# Minibinder variants against methylmalonyl-CoA epimerase

The target was methylmalonyl-CoA epimerase from an unclassified Candidatus Aminicenantes.

Target sequence: MSRIKGLDHIAVAVRDLEEALKIWQEKLGLILEKVEEVESEGIKVAHLRTPEGFTIELMTPLVSGSSLEKFLAQKGEGLHHLCFEVEDIDQWEEDLTSRGISFLPGYPKAGSRQTIIAFVHPRSMTGVLVEFAQPKGSK

Starting binder: GLTPEERRRAIRWARSAARRRLRIVAEANEDELRAVANVEGLSRIPTVEEVFGDLMPSVVEEFVDIGLSRRQARRIVEEVAAEFSQ

Folding the sequences together gives this model.
Amino acid sequence: MSRIKGLDHIAVAVRDLEEALKIWQEKLGLILEKVEEVESEGIKVAHLRTPEGFTIELMTPLVSGSSLEKFLAQKGEGLHHLCFEVEDIDQWEEDLTSRGISFLPGYPKAGSRQTIIAFVHPRSMTGVLVEFAQPKGSK
Amino acid sequence: GLTPEERRRAIRWARSAARRRLRIVAEANEDELRAVANVEGLSRIPTVEEVFGDLMPSVVEEFVDIGLSRRQARRIVEEVAAEFSQ
């Protein structure tokens, strides 16, 4: 039962949210559900949805010196992370550890939107930052 | 509501999970701590002590959620954490 159930969201780092929305919302036709400021992380996030309900998050920095601003300076705009949904993150942790992949220090822990989350270092995932999320209330 | 046998199994699992998770923090190198700072939007790289401080309450809450008393959950996490003290 410990497996990926699907892709929960993709997060994209952008320098200018309004310009990015012209591409992702207007030209691609994705549905803008909301824009929020996440003060604890110093970012502004636009939540876009595909017709089948898949989420794409466009993230832009709000404050100087944030980790997202550093990401943009070093790597430019583009894919920031992938998040996969898992049914049982505790079992997933055990399975991945047995395969030589560890969650980052301090995970799993509570995330937003009633989830339990973990990240894996990009070095373990061919250079991609990967998140796993278990919705609370999942079996 | 755990039966005595269910409680014993939950305690064994909880102790193993705590040990695995706290060990990763205790052994974290700078590159791993930098990755934590990046995913959490921190302005600086956290110390091991800071990551422990955030993780331990979260692990306690998880153990309560699976049916352990809060006192038992705290005791397990604290006992395991002591294994990594210098």

Nothing was measured in the lab; all structures and effects on binding were computed.

## Val36 to Lys

With Val36 to Lys, the binder was predicted to bind worse. In helix 2, valine had rested against target Leu104 and Pro105. Lysine hydrogen-bonded to the proline's backbone but lost the leucine and brought its positive charge near target Lys109, a likely repulsion. The starting binder remained the working design.

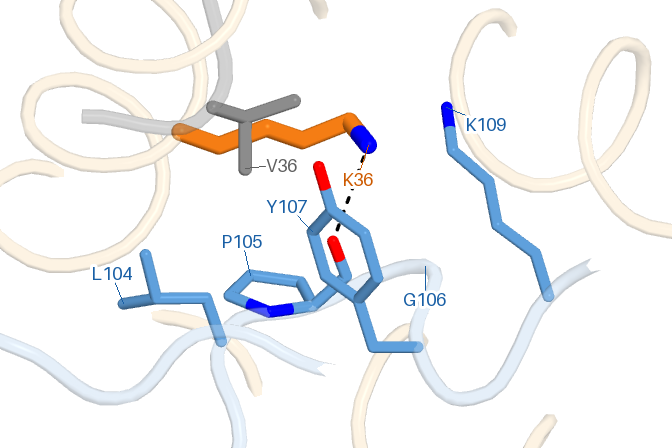
Val36 to Lys near target Leu104, Pro105 and Lys109, with the old side chain gray, the new one orange and target residues blue. The close-ups each come from a single predicted structure, whose polar contacts are dashed; the text follows the consensus of the predictions, so the two can differ.

## Arg20 to Lys, Val25 to Lys, Ser43 to Asn

With these replacements included, the binder was expected to fall far behind the working design, and they were dropped. No reliable complex emerged. In helix 1, Arg20 had formed a salt bridge with target Glu93, and Val25 had touched target Pro105; loop residue Ser43 was peripheral. Burying a charge at position 25 may have hurt, but no replacement was isolated.

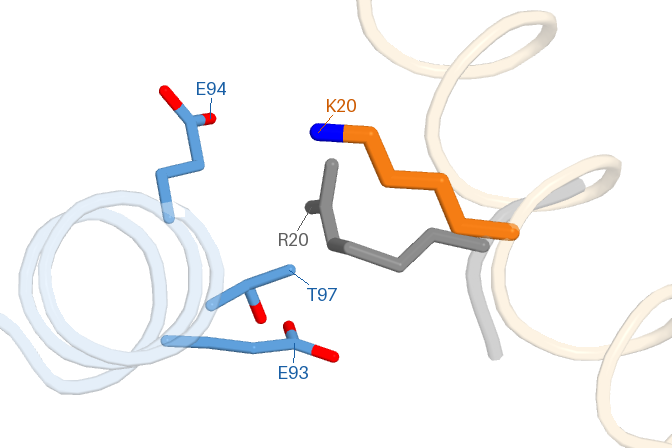
Arg20 to Lys, laid onto the earlier pose, near target Glu93, Glu94 and Thr97.

## Ile24 to Arg, Asp31 to Glu, Asn38 to Glu

The predicted interaction benefited, and this variant became the working design. In helix 1, Ile24 had simply leaned on target Pro105. Arginine, long and tipped with hydrogen-bond donors, reached target Glu93 for a salt bridge, lay against Phe103 and bonded to the Tyr107 backbone. In helix 2, Glu31 kept the salt bridge to target Arg123, while Glu38 only grazed target Ser67, where asparagine had made a backbone hydrogen bond. Arg24 was the likeliest contributor, though it was not tested alone.

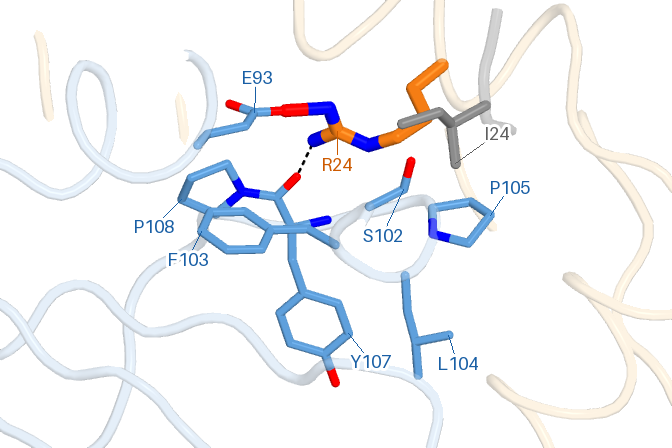
Ile24 to Arg among target Glu93, Phe103, Pro105 and Tyr107.

## Arg21 to Pro, Glu31 to Pro

The modelled interface was plausibly far less stable, and the variant was discarded. It had no dependable pose. Arg21 in helix 1 had paired with target Asp90, and Glu31 in helix 2 with target Arg123. Proline offers neither charge and lacks the backbone NH that a helix uses, so both binding and folding may have suffered.

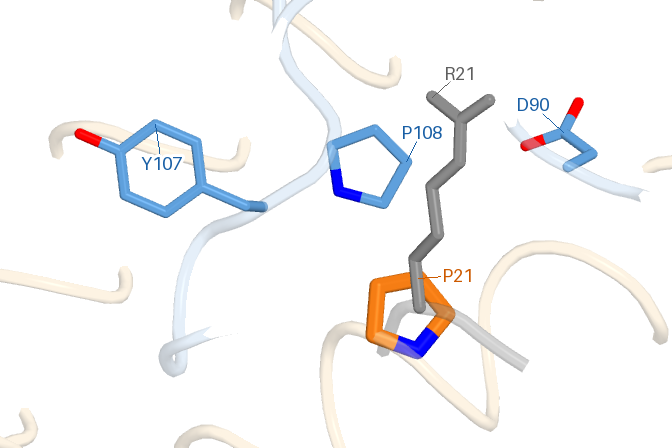
Arg21 to Pro near target Asp90, Tyr107 and Pro108.

## Trp13 to Phe, Leu68 to Met

This variant was predicted to bind about as strongly as the working design and was not adopted. Trp13 in helix 1 was by now only brushing target Asp90, and phenylalanine did much the same. Loop position 68 had no lasting target contact with either residue. Conservative changes at such marginal sites presumably had little to disturb.

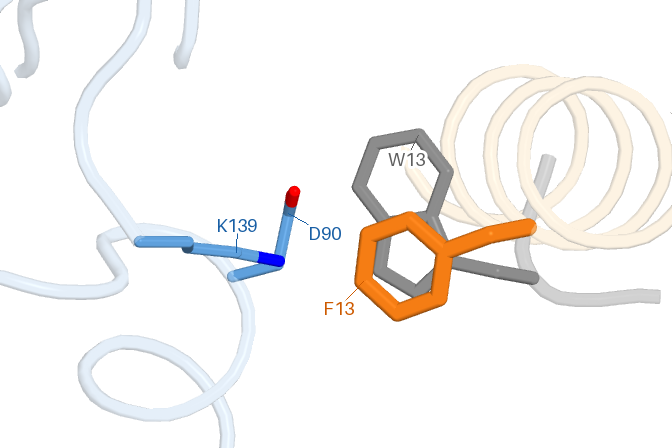
Trp13 to Phe near target Asp90 and Lys139.

## Val51 to His

All told, Val51 to His was computed to bind more weakly and was not kept. In helix 3, valine had skimmed target Pro105 and Gly106. Histidine pressed against the proline and bonded to its backbone. However, binder Arg24 lost its links to target Glu93 and Tyr107 and traded packing against Phe103 for a backbone hydrogen bond. The local gain apparently did not cover that loss.

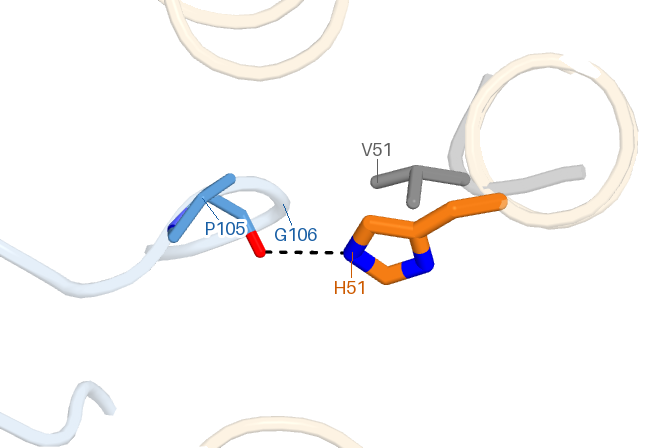
Val51 to His beside target Pro105 and Gly106.

## Val39 to Tyr, Gly41 to Trp, Ser43 to Trp

With these three aromatics, the binder ended up with far worse predicted binding, and the working design stood. The variant could not be placed with confidence. Val39 in helix 2 had nestled among target Leu104, Phe119 and Leu129, while loop residues Gly41 and Ser43 lay at the rim. Tyrosine may have overfilled that hydrophobic site, or the tryptophans may have distorted the loop.

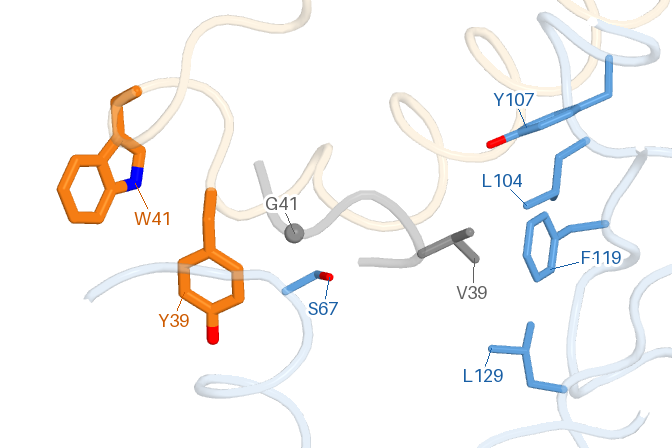
Gly41 to Trp and Val39 to Tyr, laid onto the earlier pose, near target Ser67, Leu104, Phe119 and Leu129.

## Glu32 to Ala

As long as it carried Glu32 to Ala, the binder was expected to underperform the working design badly, so glutamate stayed. Both residues touched target Pro105 from helix 2, and the contacts did not explain the drop. The longer side chain may have covered more of the proline or supported the binder's own fold.

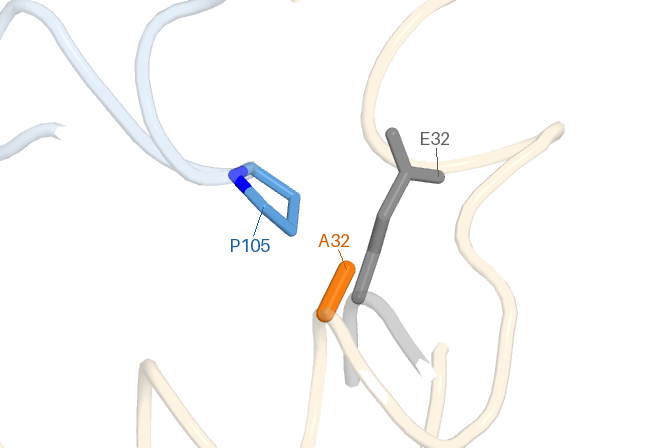
Glu32 to Ala beside target Pro105.

## Val25 to Ile, Ala28 to Glu, Glu32 to Leu

The predicted interaction suffered greatly, and none of these replacements was retained. No convincing pose was found. All three original residues had surrounded target Pro105, from helix 1, the following loop and helix 2. Reshaping so much of that cradle, including a new charge at position 28, may have left the proline without a fit.

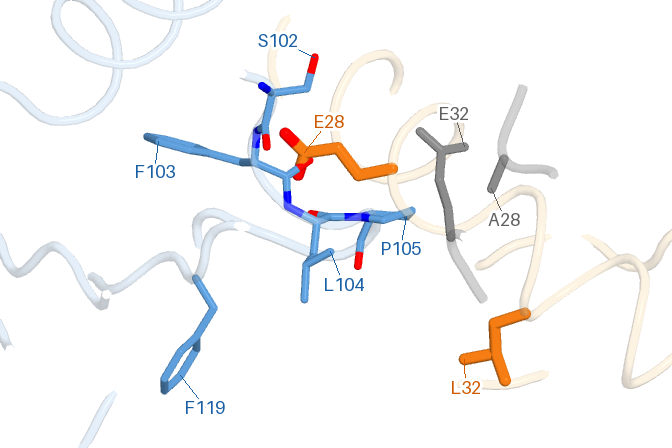
Glu32 to Leu and Ala28 to Glu, laid onto the earlier pose, near target Phe103, Leu104 and Pro105.

## Ala28 to Leu, Val36 to Ala

After these replacements, the computed interface was plausibly much less stable, and they were set aside. The binding pose became uncertain. Ala28 in the loop and Val36 in helix 2 had both touched target Pro105. Adding bulk on one side and removing it on another evidently did not balance, though either change could have been responsible.

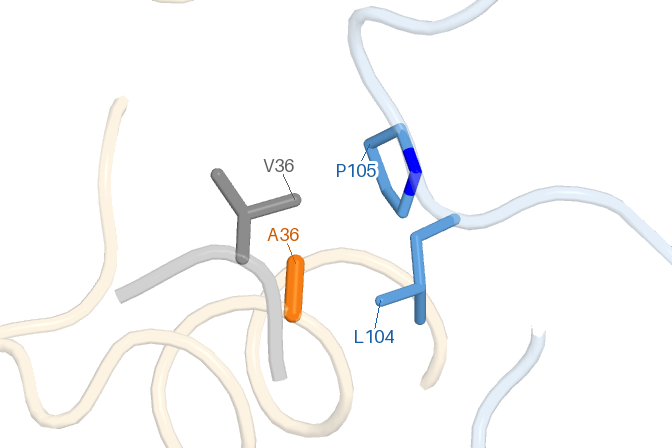
Val36 to Ala near target Leu104 and Pro105.

## Ala37 to Ser, Gly41 to Arg, Leu42 to Glu

This variant was predicted to bind much less strongly and was rejected. It yielded no trustworthy complex, which the old contacts did little to explain. Ala37 in helix 2 had no steady partner, and loop residues Gly41 and Leu42 only skirted target Ser66, Ser67 and Lys70. Losing a flexible glycine or a hydrophobic leucine might have unsettled the binder itself.

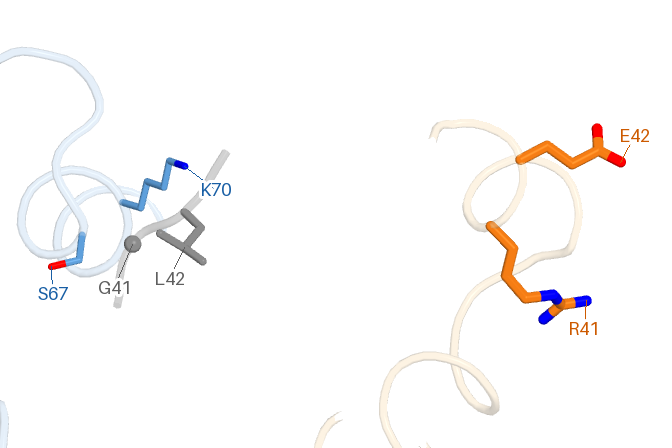
Leu42 to Glu and Gly41 to Arg, laid onto the earlier pose, near target Ser67 and Lys70.

## Val25 to Arg

All told, Val25 to Arg was modelled as binding far more weakly, and valine was kept. No reliable pose remained. Valine had given target Pro105 a compact nonpolar neighbor in helix 1, a role for which a long, charged side chain seemed poorly suited. The result suggested that lysine here could also have contributed to the earlier loss.

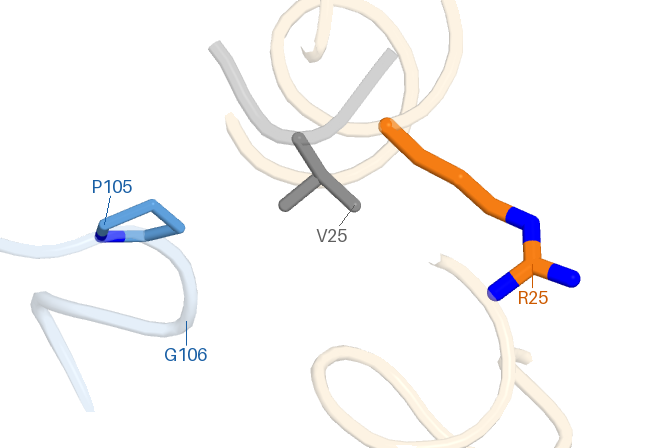
Val25 to Arg beside target Pro105 and Gly106.

## Glu38 to Pro

As for Glu38 to Pro, the binder ended up far worse in predicted binding, and the working design was unchanged. The variant had no well-defined placement. Glutamate had hardly touched target Ser67, so losing that contact was an unlikely cause. Proline more probably disrupted helix 2 just before the binder's Val39 and Glu40.

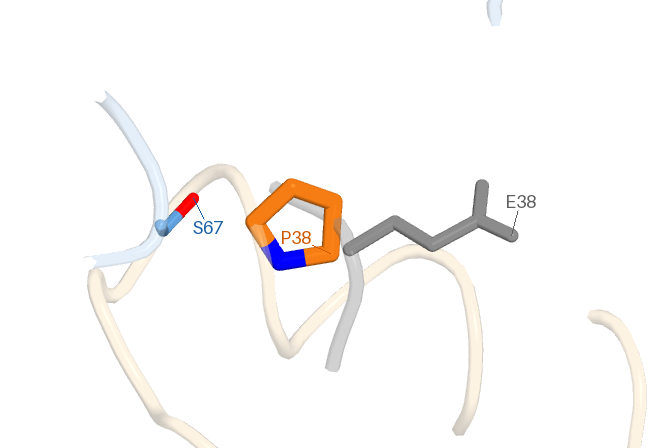
Glu38 to Pro near target Ser67.

## Val25 to Ile, Glu40 to Gly, Ser58 to Thr

With this set included, the binder was expected to trail the working design widely, and it was not carried forward. Ile25 kept target Pro105 and added Gly106. Glycine at position 40 in helix 2 gave up a hydrogen bond to target Tyr107 and a salt bridge to Lys109. In helix 3, Thr58 loosened serine's hold on target Lys109 and Ala110. Binder Arg24 also lost target Glu93 and Tyr107. These polar losses offered a likely explanation, without singling out one replacement.

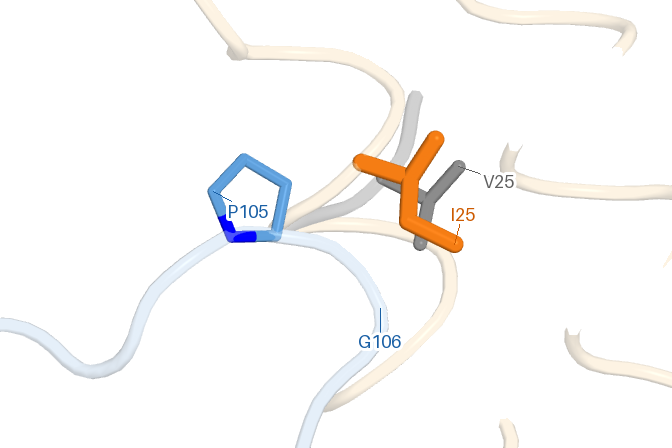
Val25 to Ile beside target Pro105 and Gly106.

## Arg20 to Lys, Arg21 to Lys, Ala35 to Leu

The modelled interaction suffered heavily, and the variant was dropped. Arg20 had bridged target Asp90 and Glu93, whereas Lys20 held nothing steadily. Lys21 kept target Asp90 but lost Pro108. In helix 2, Leu35 added target Pro122 to alanine's contacts with Leu104 and His121, yet binder Arg24 again lost target Glu93 and Tyr107. Lysine may have preserved the charge without arginine's reach and hydrogen bonding, although the bulkier leucine could also have shifted the fit.

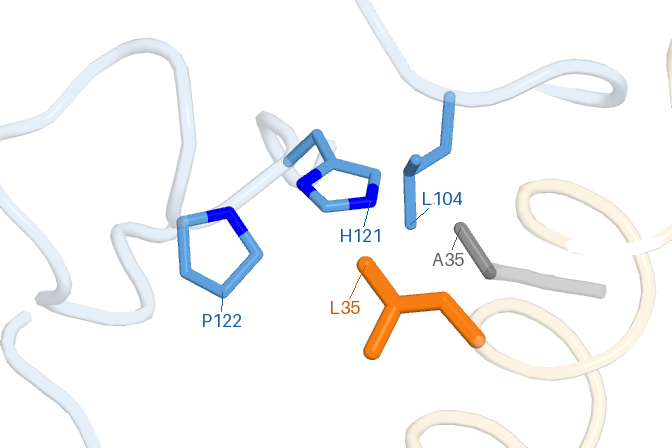
Ala35 to Leu near target Leu104, His121 and Pro122.

## Leu55 to Phe

After Leu55 to Phe, the predicted interface was plausibly more stable, and this became the working design. In helix 3, leucine had contacted target Gly106 and Lys109; phenylalanine lay against Gly106 and Tyr107. A flat ring probably suited the exposed glycine backbone and neighboring aromatic. Binder Trp13 also regained target Asp90 and Glu94, while binder Arg20 lost its bridge to target Asp90, and binder Asp54 and Ser58 let go of target Lys109.

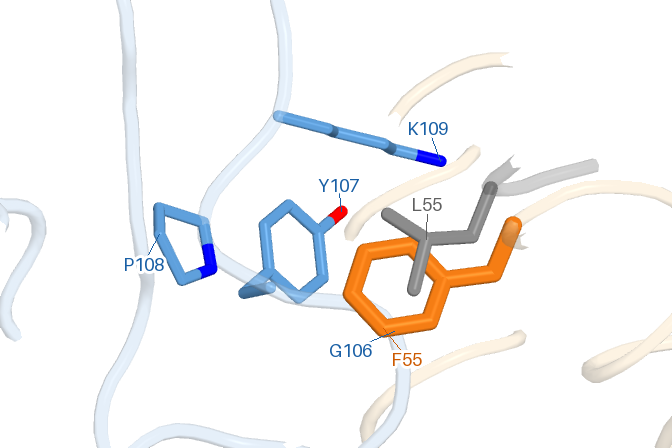
Leu55 to Phe near target Gly106, Tyr107 and Lys109.

## Glu31 to Arg, Glu32 to Arg

This double charge reversal in helix 2 was predicted to bind far less strongly and was not kept. No credible pose resulted. Glu31 had engaged target His121 and Arg123, and Glu32 had touched target Pro105. Arginine at position 31 would face a like charge, but position 32 had already proved sensitive, so either could have mattered.

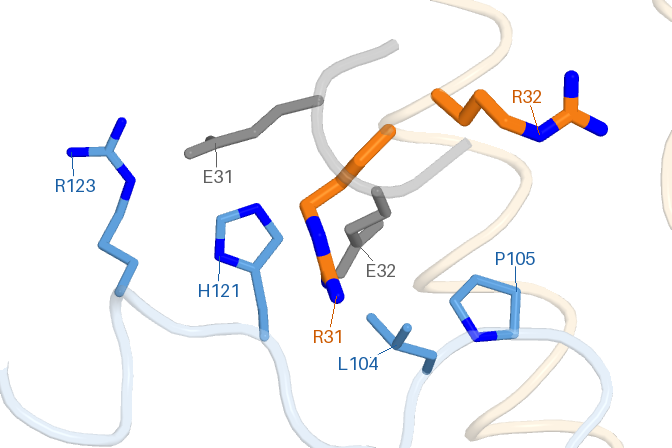
Glu32 to Arg and Glu31 to Arg, laid onto the earlier pose, near target Pro105, His121 and Arg123.

## Arg44 to His, Glu62 to Lys

All told, this variant was computed to bind more strongly, and it became the working design. Glu62 in helix 3 had sat close to the similarly negative target Asp90, and lysine turned that repulsion into a salt bridge. Loop position 44 had no stable target contact before or after. Lys62 was therefore the more plausible source of the gain, though it was not isolated.

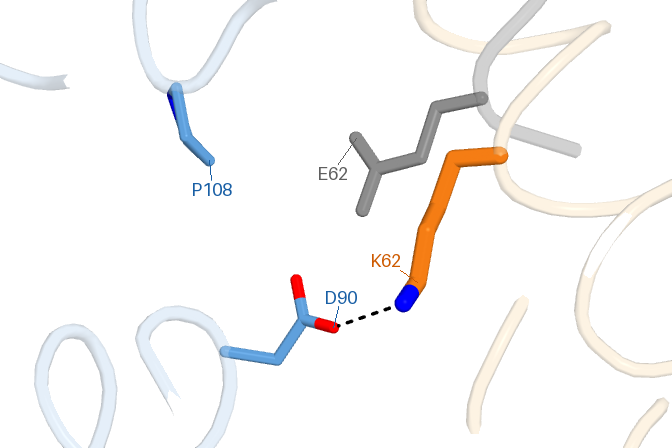
Glu62 to Lys near target Asp90 and Pro108.

## Arg21 to Lys, Val39 to Arg

With this pair, the binder ended up with much worse predicted binding, and both replacements were discarded. Lys21 kept the salt bridges to target Asp90 and Glu93 but lost arginine's close packing against Glu93 and Pro108. Arg39 lost target Tyr107 and placed a charge among Leu104, Phe119 and Leu129, probably at a cost in desolvation. Binder Trp13 also lost its contacts. The two replacements' shares could not be separated.

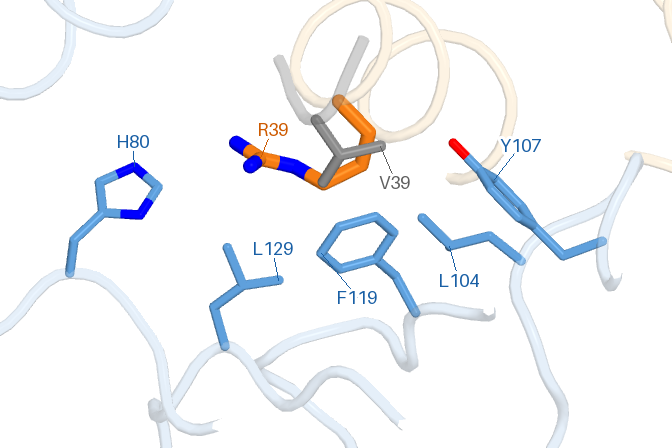
Val39 to Arg among target Leu104, Tyr107, Phe119 and Leu129.

## The final design

The best design carried Ile24 to Arg, Asp31 to Glu, Asn38 to Glu, Arg44 to His, Leu55 to Phe and Glu62 to Lys. It was predicted to bind far better than the starting binder, with a confidently modelled interface.

Final binder: GLTPEERRRAIRWARSAARRRLRRVAEANEEELRAVAEVEGLSHIPTVEEVFGDFMPSVVEKFVDIGLSRRQARRIVEEVAAEFSQ

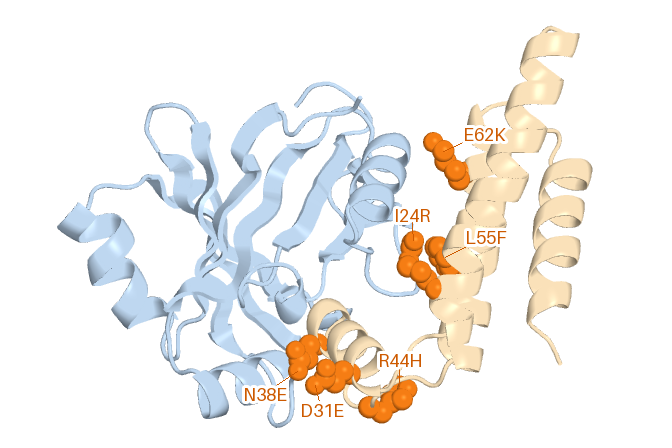
The final complex, with the target pale blue, the binder pale orange and side chains that differ from the start as orange spheres.

## What the predictions favored for this target

The predictions favored a close, largely nonpolar fit around the target loop from Phe103 to Pro108. Binder Val25, Ala28 and Glu32 cradled target Pro105, Ala35 and Val36 covered target Leu104, and an aromatic ring at position 55 suited target Gly106 and Tyr107. A compact hydrophobic residue at binder position 39 fitted among target Leu104, Tyr107, Phe119 and Leu129.

Around that core, they favored complementary charges. The target's acidic Asp90, Glu93 and Glu94 were met by binder Arg20, Arg21, Arg24 and Lys62, with Arg24 also bonding to the target loop's backbone. Acidic residues at binder positions 31 and 40 answered target Arg123 and Lys109.

Predicted binding fell in variants that put positive charges at binder positions 25, 36 or 39, replaced Glu32, exchanged Arg20 or Arg21 for lysine, introduced helical prolines or remodelled the loop at positions 41 to 43, although many of these changes were tried only in combination. New contacts were also best avoided when they came at the expense of Arg24's network.